Student: A loop phenylalanine sits amid charged and nonpolar residues at this site on Yersinia pseudotuberculosis N(4)-acetylcytidine amidohydrolase. Both chains are numbered sequentially, without antibody numbering.

The target is: MNREITFFGRFEADILADRKTITIRDSSESDFRSGEVLRVCRNEDGVFFCHIKVKSVTPVTLDGLSERHAEQENMSLDELKKVIKAIYPGLDRFYVIEFTRC

The starting nanobody is: QVQLQESGGGLVQAGGSLRLSCTTSGFTSVGLIWSWFRQAPGEEREFVGAIFVLLGMADYADSVKGRFTISRDNAKNTFYLQMNSLKTEDTAVYYCAAKKFTGSRRYEGYKYWGQGTQVTVSS

The predicted pose of the binder on its target:
Amino acid sequence: MNREITFFGRFEADILADRKTITIRDSSESDFRSGEVLRVCRNEDGVFFCHIKVKSVTPVTLDGLSERHAEQENMSLDELKKVIKAIYPGLDRFYVIEFTRC
Amino acid sequence: QVQLQESGGGLVQAGGSLRLSCTTSGFTSVGLIWSWFRQAPGEEREFVGAIFVLLGMADYADSVKGRFTISRDNAKNTFYLQMNSLKTEDTAVYYCAAKKFTGSRRYEGYKYWGQGTQVTVSS
């Protein structure tokens, strides 16, 4: 049975349209492996909407986030940092999980 | 101790509007997701919509998009569901629910639930 990952529902359309191809997580979700297929569900209600295949998992700090990360997230760099700070207040060790929809 | 209490249910004609309220005590933490669910007789509990309080992001079930709106009043610890253009299929007991966003990214159900308020939409 594939492991699960959730996203807020506002990201569903971007993921399905390949506009969002990374997610940034804390250490609790840093053990996914390249090639691993995950079940993607909405955080709000648990409804499954697609599978993704993990391409890579790479450490990053908040200041290490770049314009390329923001492009892959389909948002501005300022917005990306704001979202991460809201989700993970007080943390600075993150992991970029790159994925493809499958 | 966290308490959720719904109010505002009642009988309304199809095409009408109703606003439900959910009041909370002892529960004001940043990072919360507040949601409305509903359950018709003999049916499974159904997601209606949610708001992620910190970012003000809301999302809705397709069946209610454009008709229902979730909002909040932080000063009163009150959370609203505005229901417009009501249909007979909206008849259900409506529940508010809340959870903290935690480190587990798996779906975990809502920990805190109200007792429900009946909404009946007549044709």
């Amino acid at each position: 049975m594939n492991r699960e990952i959730t996203f807020f529902g506002r990201f569903e359309a971007d993921i399905l349209a390949d506009r969002k191809t990374i997610t940034i997580r804390d250490s609790s979700e840093s053990d996914f492996r390249s090639g691993e297929v995950l079940r993607v569900c909405r955080n709000e209600d648990g409804v499954f909407f697609c599978h993704i295949k993990v391409k890579s998992v790479t450490p990053v700090t908040l200041d290490g986030l770049s314009e390329r990360h923001a492009e892959q997230e389909n948002m501005s760099l300022d917005e990306l940092k704001k979202v991460i700070k809201a989700i993970y207040p007080g943390l600075d060790r993150f992991y970029v999980i790159e994925f493809t929809r499958c | 101790q966290v308490q959720l209490q719904e109010s505002g249910g009642g009988l309304v004609q199809a095409g009408g509007s109703l606003r439900l309220s959910c009041t909370t005590s002892g529960f004001t933490s940043v990072g919360l997701i507040w949601s409305w669910f509903r359950q018709a007789p003999g049916e499974e509990r159904e997601f209606v919509g949610a708001i992620f309080v910190l970012l003000g992001m809301a999302d809705y079930a397709d069946s209610v998009k454009g008709r229902f709106t979730i909002s909040r009043d932080n000063a009163k610890n009150t959370f609203y569901l505005q229901m417009n253009s009501l249909k007979t299929e909206d008849t259900a007991v409506y529940y508010c629910a809340a959870k903290k966003f935690t480190g587990s990214r798996r779906y975990e159900g809502y920990k805190y639930w109200g007792q429900g308020t009946q909404v009946t939409v007549s044709s």

How do they meet?

Tutor: CDR2 covers that residue, target Phe8, while CDR3 reaches target Glu4, Arg25 and the loop from Asn43 to Gly46. All structures and effects here come from computed predictions of the interface, not from measurement.

Student: What do G103D and R106S do in CDR3?

Tutor: They are predicted to be neutral, so the parent stays. Binder Asp103 only grazes the target, as glycine does, and serine keeps arginine's contact with target Glu4.

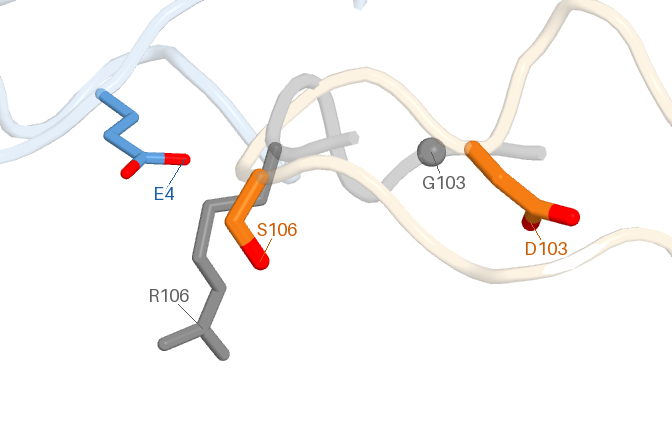
G103D and R106S near target Glu4, with old side chains gray, new ones orange and target residues blue. In every panel, a dashed line is a polar contact in that particular model; a bond that most other predictions lack is treated as absent in the text.

Student: And L55Y with Y110H?

Tutor: Predicted binding is greatly reduced. In the parent, Leu55 meets target Ala86, and Tyr110 hydrogen-bonds to the backbone of target Glu44. The variant cannot be placed reliably, leaving the cause unclear.

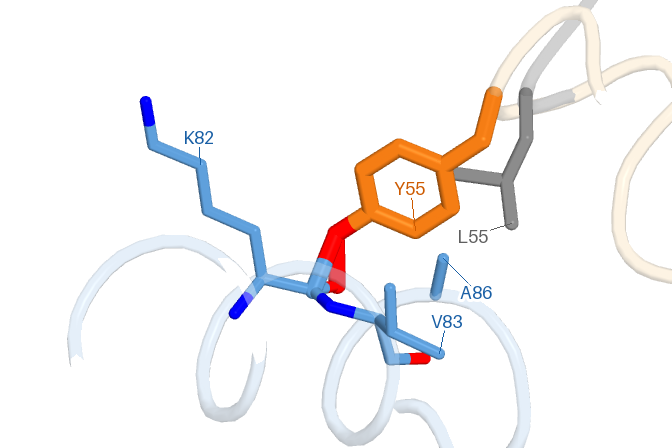
L55Y with target Lys82, Val83 and Ala86.

Student: What about G103L and R105Y?

Tutor: This variant is predicted to bind worse. Binder Leu103 lies against target Arg25 and Ile87, while position 105 trades a backbone hydrogen bond to target Thr6 for bonds to Ile5 and Glu29. These contacts don't explain the decline.

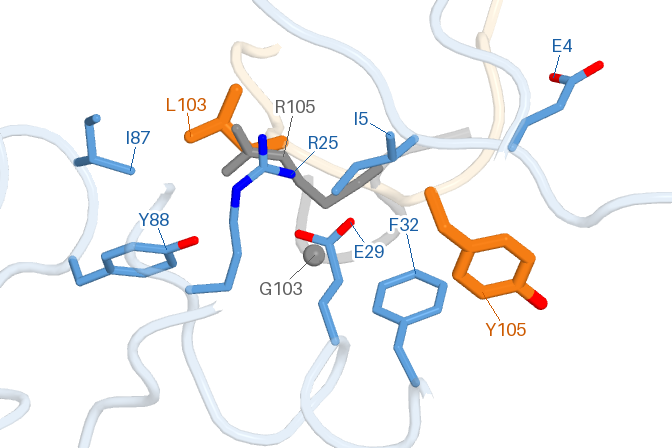
G103L and R105Y with target Ile5, Arg25, Glu29 and Ile87.

Student: How do F101L and S104R fare?

Tutor: Predicted binding is improved, making this the parent. Binder residue 101 shifts from target Asn43 and Ile87 to Phe8. Where serine has no lasting contact, Arg104 pairs backbones with target Thr6, hydrogen-bonds to Tyr88 and rests against Arg25 and Ile87. That may outweigh repulsion between the arginines, though neither mutation is isolated.

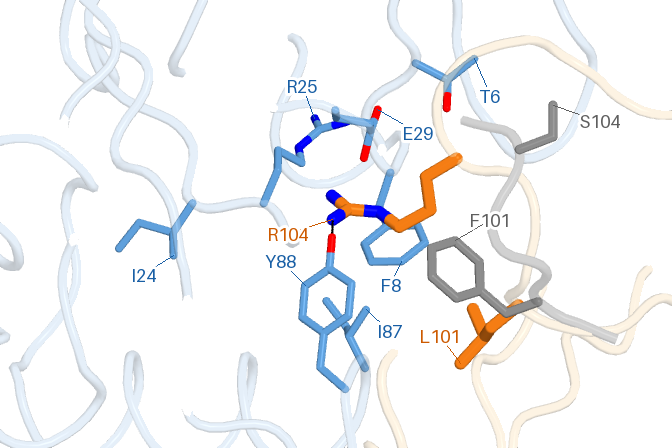
F101L and S104R with target Thr6, Phe8, Arg25 and Tyr88.

Student: What about I33L and M57Y?

Tutor: The pair is predicted to be beneficial and carries forward. In CDR1, isoleucine only brushes target Asn43, whereas Leu33 packs against target Glu44. Binder Tyr57 keeps methionine's contact with target Arg10, and binder Arg104 picks up target Phe8. A snugger fit may be the reason.

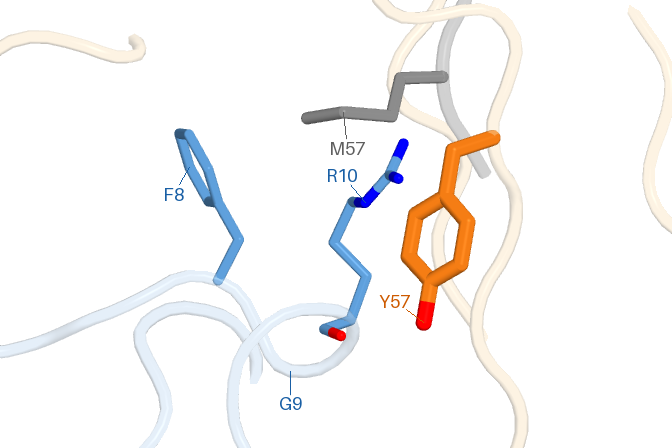
M57Y with target Phe8, Gly9 and Arg10.

Student: And Y57D with R104N?

Tutor: Predicted binding is reduced, despite a salt bridge from binder Asp57 to target Arg10. The shorter Asn104 keeps the backbone bonds to target Thr6 but loses Phe8, Ile24, Arg25 and Tyr88, suggesting that reach matters.

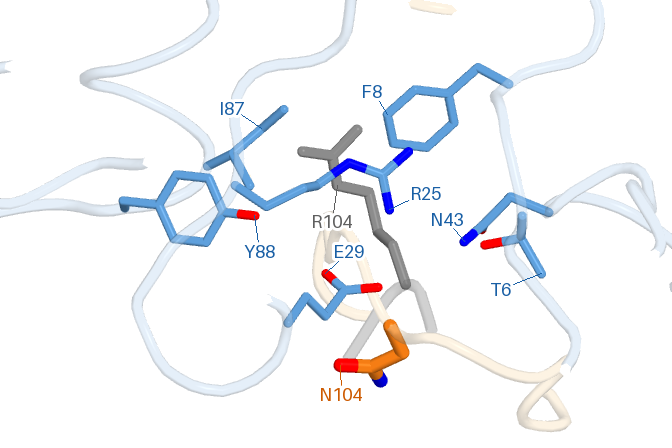
R104N with target Thr6, Phe8, Arg25 and Tyr88.

Student: What happens with R104Q and R106N?

Tutor: Predicted binding is essentially unchanged, and the parent stays. Binder Gln104 retains target Thr6, Arg25 and Tyr88, so a long, uncharged polar side chain can apparently serve. Binder residue 106 loosens its contact with target Glu4.

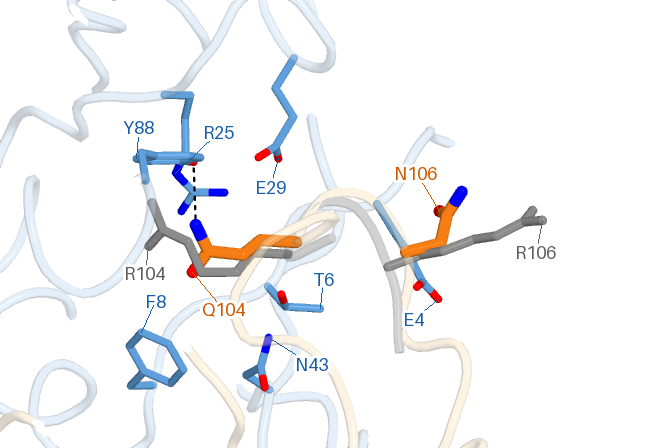
R104Q and R106N with target Glu4, Thr6, Arg25 and Tyr88.

Student: And L33E with F52Y?

Tutor: They are predicted to be strongly deleterious, and no reliable complex emerges. The parent's Leu33 and Phe52 both touch target Glu44, so the added carboxylate might be repelled, or the added hydroxyl might fit poorly.

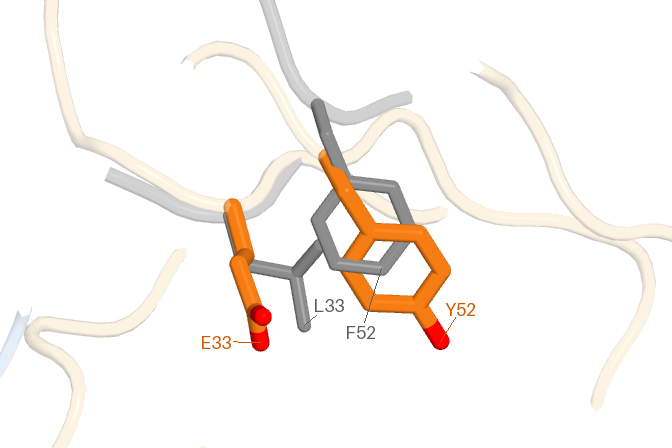
L33E and F52Y on the binder.

Student: What about V30I with R104Q?

Tutor: This variant is predicted to bind worse. Binder Gln104 now only skims target Thr6 and Glu29, and binder Arg105 loses its backbone bonds to target Ile5 and Glu29. Neither residue at binder position 30 makes steady contact, so why glutamine behaves differently here is unexplained.

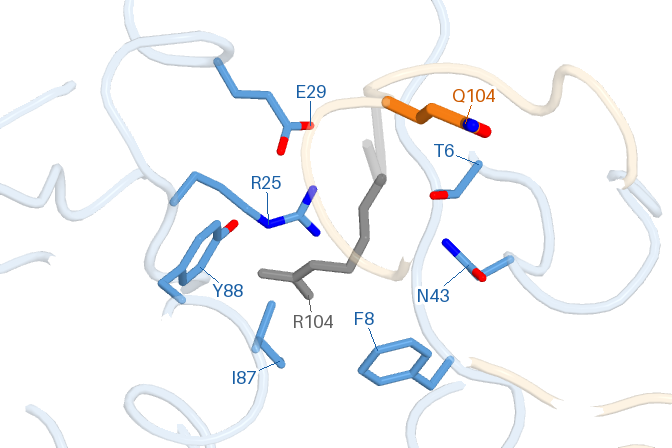
R104Q with target Thr6, Glu29 and Tyr88.

Student: How about L55Y and R104G?

Tutor: Together they are predicted to be deleterious. Binder Tyr55 adds target Phe8 and Met75 to leucine's contact with Val83. Glycine keeps the backbone bonds to target Thr6 but has no side chain to reach Tyr88, which may cost more than the ring supplies.

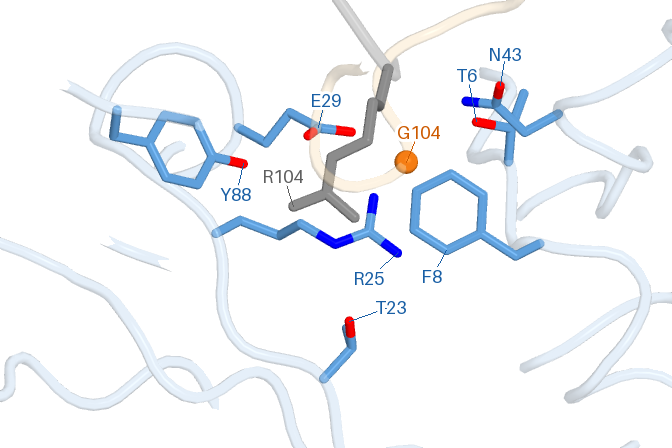
R104G with target Thr6, Arg25 and Tyr88.

Student: And L33Q with Y107N?

Tutor: Predicted binding is sharply reduced. Binder Leu33's packing against target Glu44, and binder Tyr107's against target Asp45 and Gly46, give way to glancing contacts. The polar amides probably cover this loop less well.

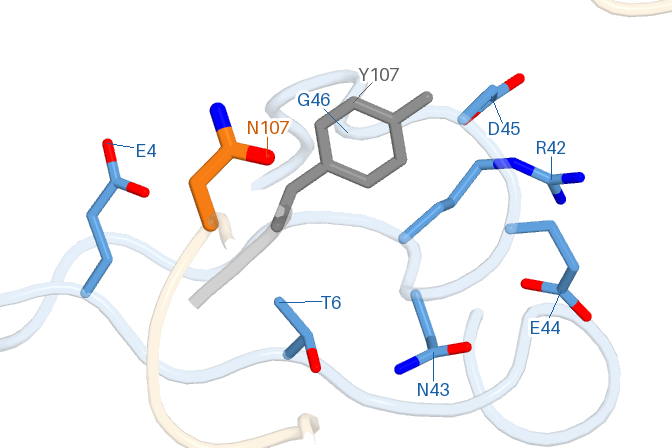
Y107N with target Glu4, Asp45 and Gly46.

Student: What do F52L and L55F do?

Tutor: The variant is predicted to bind slightly better and becomes the parent. Binder Leu52 keeps target Phe8 but releases Glu44. Binder Phe55 extends from target Val83 to Phe8, Arg10 and Phe11, a largely nonpolar patch that plausibly suits a broad ring.

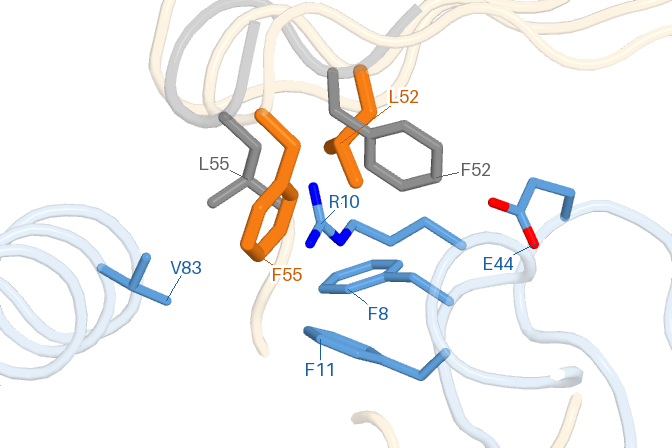
F52L and L55F with target Phe8, Arg10, Phe11 and Val83.

Student: And T102K with R106S?

Tutor: These are predicted to be neutral and are not kept. Binder residue 102 retains target Tyr88 but loses Ile87, while serine, like arginine, touches target Glu4.

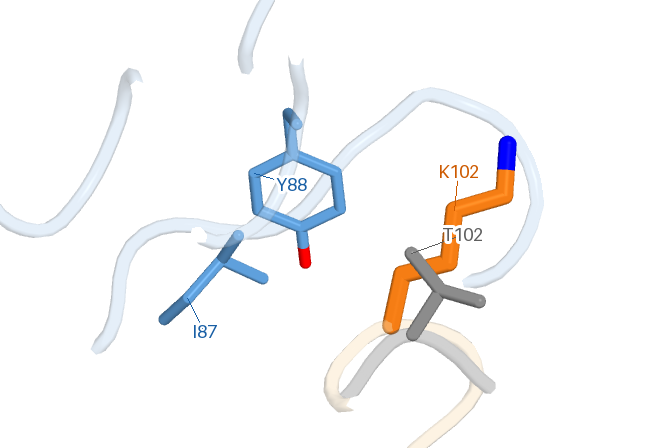
T102K with target Ile87 and Tyr88.

Student: What about L52F and D59W?

Tutor: Predicted binding is reduced. Tryptophan lies against target Gly9, Arg42 and Glu44 but cannot form aspartate's salt bridge to Arg42. Binder Phe52 regains target Glu44, while binder Phe55 loses target Phe8 and Arg10. Either the missing charge or crowding could be responsible.

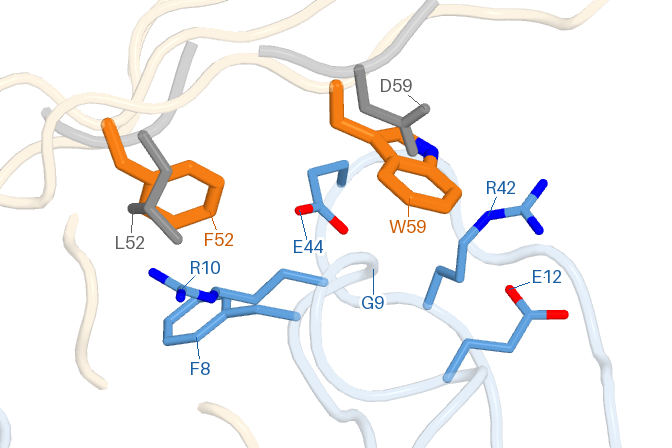
L52F and D59W with target Phe8, Gly9, Arg42 and Glu44.

Student: How do F55Y and R105H fare?

Tutor: This variant is predicted to bind far worse. Tyrosine keeps phenylalanine's partners, but histidine loses arginine's salt bridge to target Asp31 and its packing against Glu29 and Phe32. Binder Arg104 also loses its bonds to target Thr6, suggesting that this stretch of CDR3 slips.

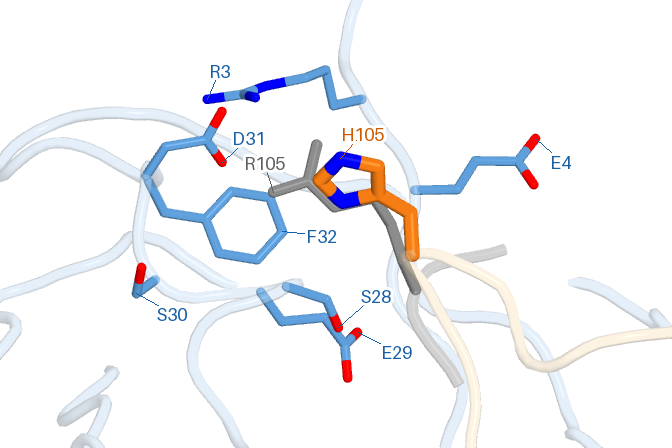
R105H with target Glu29, Asp31 and Phe32.

Student: And T102K with G103N?

Tutor: They are predicted to be beneficial and are kept. Lysine, like threonine, meets target Ile87 and Tyr88. Where glycine grazes target Glu29, binder Asn103 makes a backbone hydrogen bond to target Asn43, although binder Arg105 loses bonds to target Ile5 and Glu29. The earlier neutral T102K variant points toward G103N, but that variant also carries R106S.

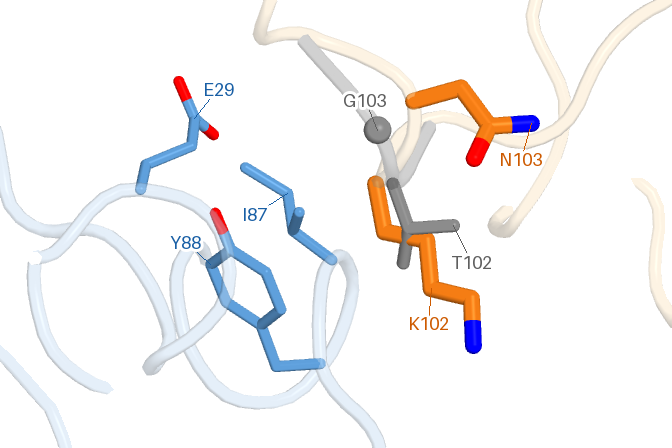
T102K and G103N with target Glu29, Ile87 and Tyr88.

Student: Which design is best overall?

Tutor: This last one, predicted to bind far better than the start. It carries I33L, F52L, L55F, M57Y, F101L, T102K, G103N and S104R.

Its sequence is: QVQLQESGGGLVQAGGSLRLSCTTSGFTSVGLLWSWFRQAPGEEREFVGAILVLFGYADYADSVKGRFTISRDNAKNTFYLQMNSLKTEDTAVYYCAAKKLKNRRRYEGYKYWGQGTQVTVSS

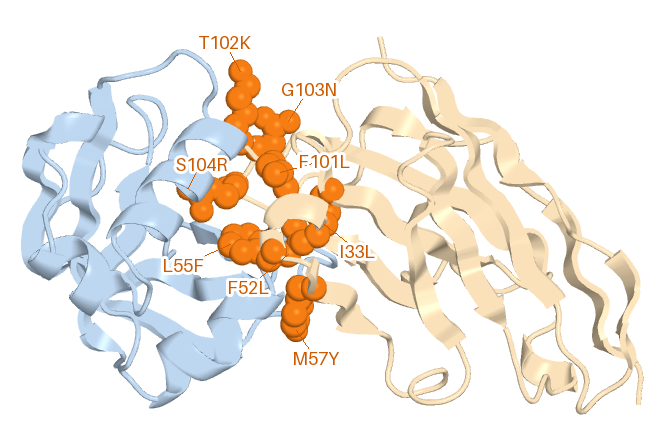
The final complex, with the target pale blue, the binder pale orange and mutated side chains as orange spheres.

Student: What does this target want from a binder?

Tutor: Since the mutations come in pairs, each preference is an inference. The predictions favor nonpolar side chains at binder positions 52, 55 and 101 around target Phe8, with binder Tyr57 against target Arg10. They favor covering target Glu44 to Gly46 with binder Leu33 and the rings of Phe47, Tyr107 and Tyr110.

Among polar contacts, they favor binder Asp59 opposite target Arg42, binder Arg105 opposite target Asp31, and binder Asn103 beside target Asn43. Binder position 104 does best with a long hydrogen-bond donor, most dependably arginine, reaching target Tyr88 while its backbone pairs with target Thr6. Binder position 106 looks tolerant.

On the binder, the predictions argue against polar or acidic residues at 33, short ones at 104 or 107, and aromatics at 59 or 105. Tyrosine at 55 is also suspect, since every variant carrying it is predicted to bind worse.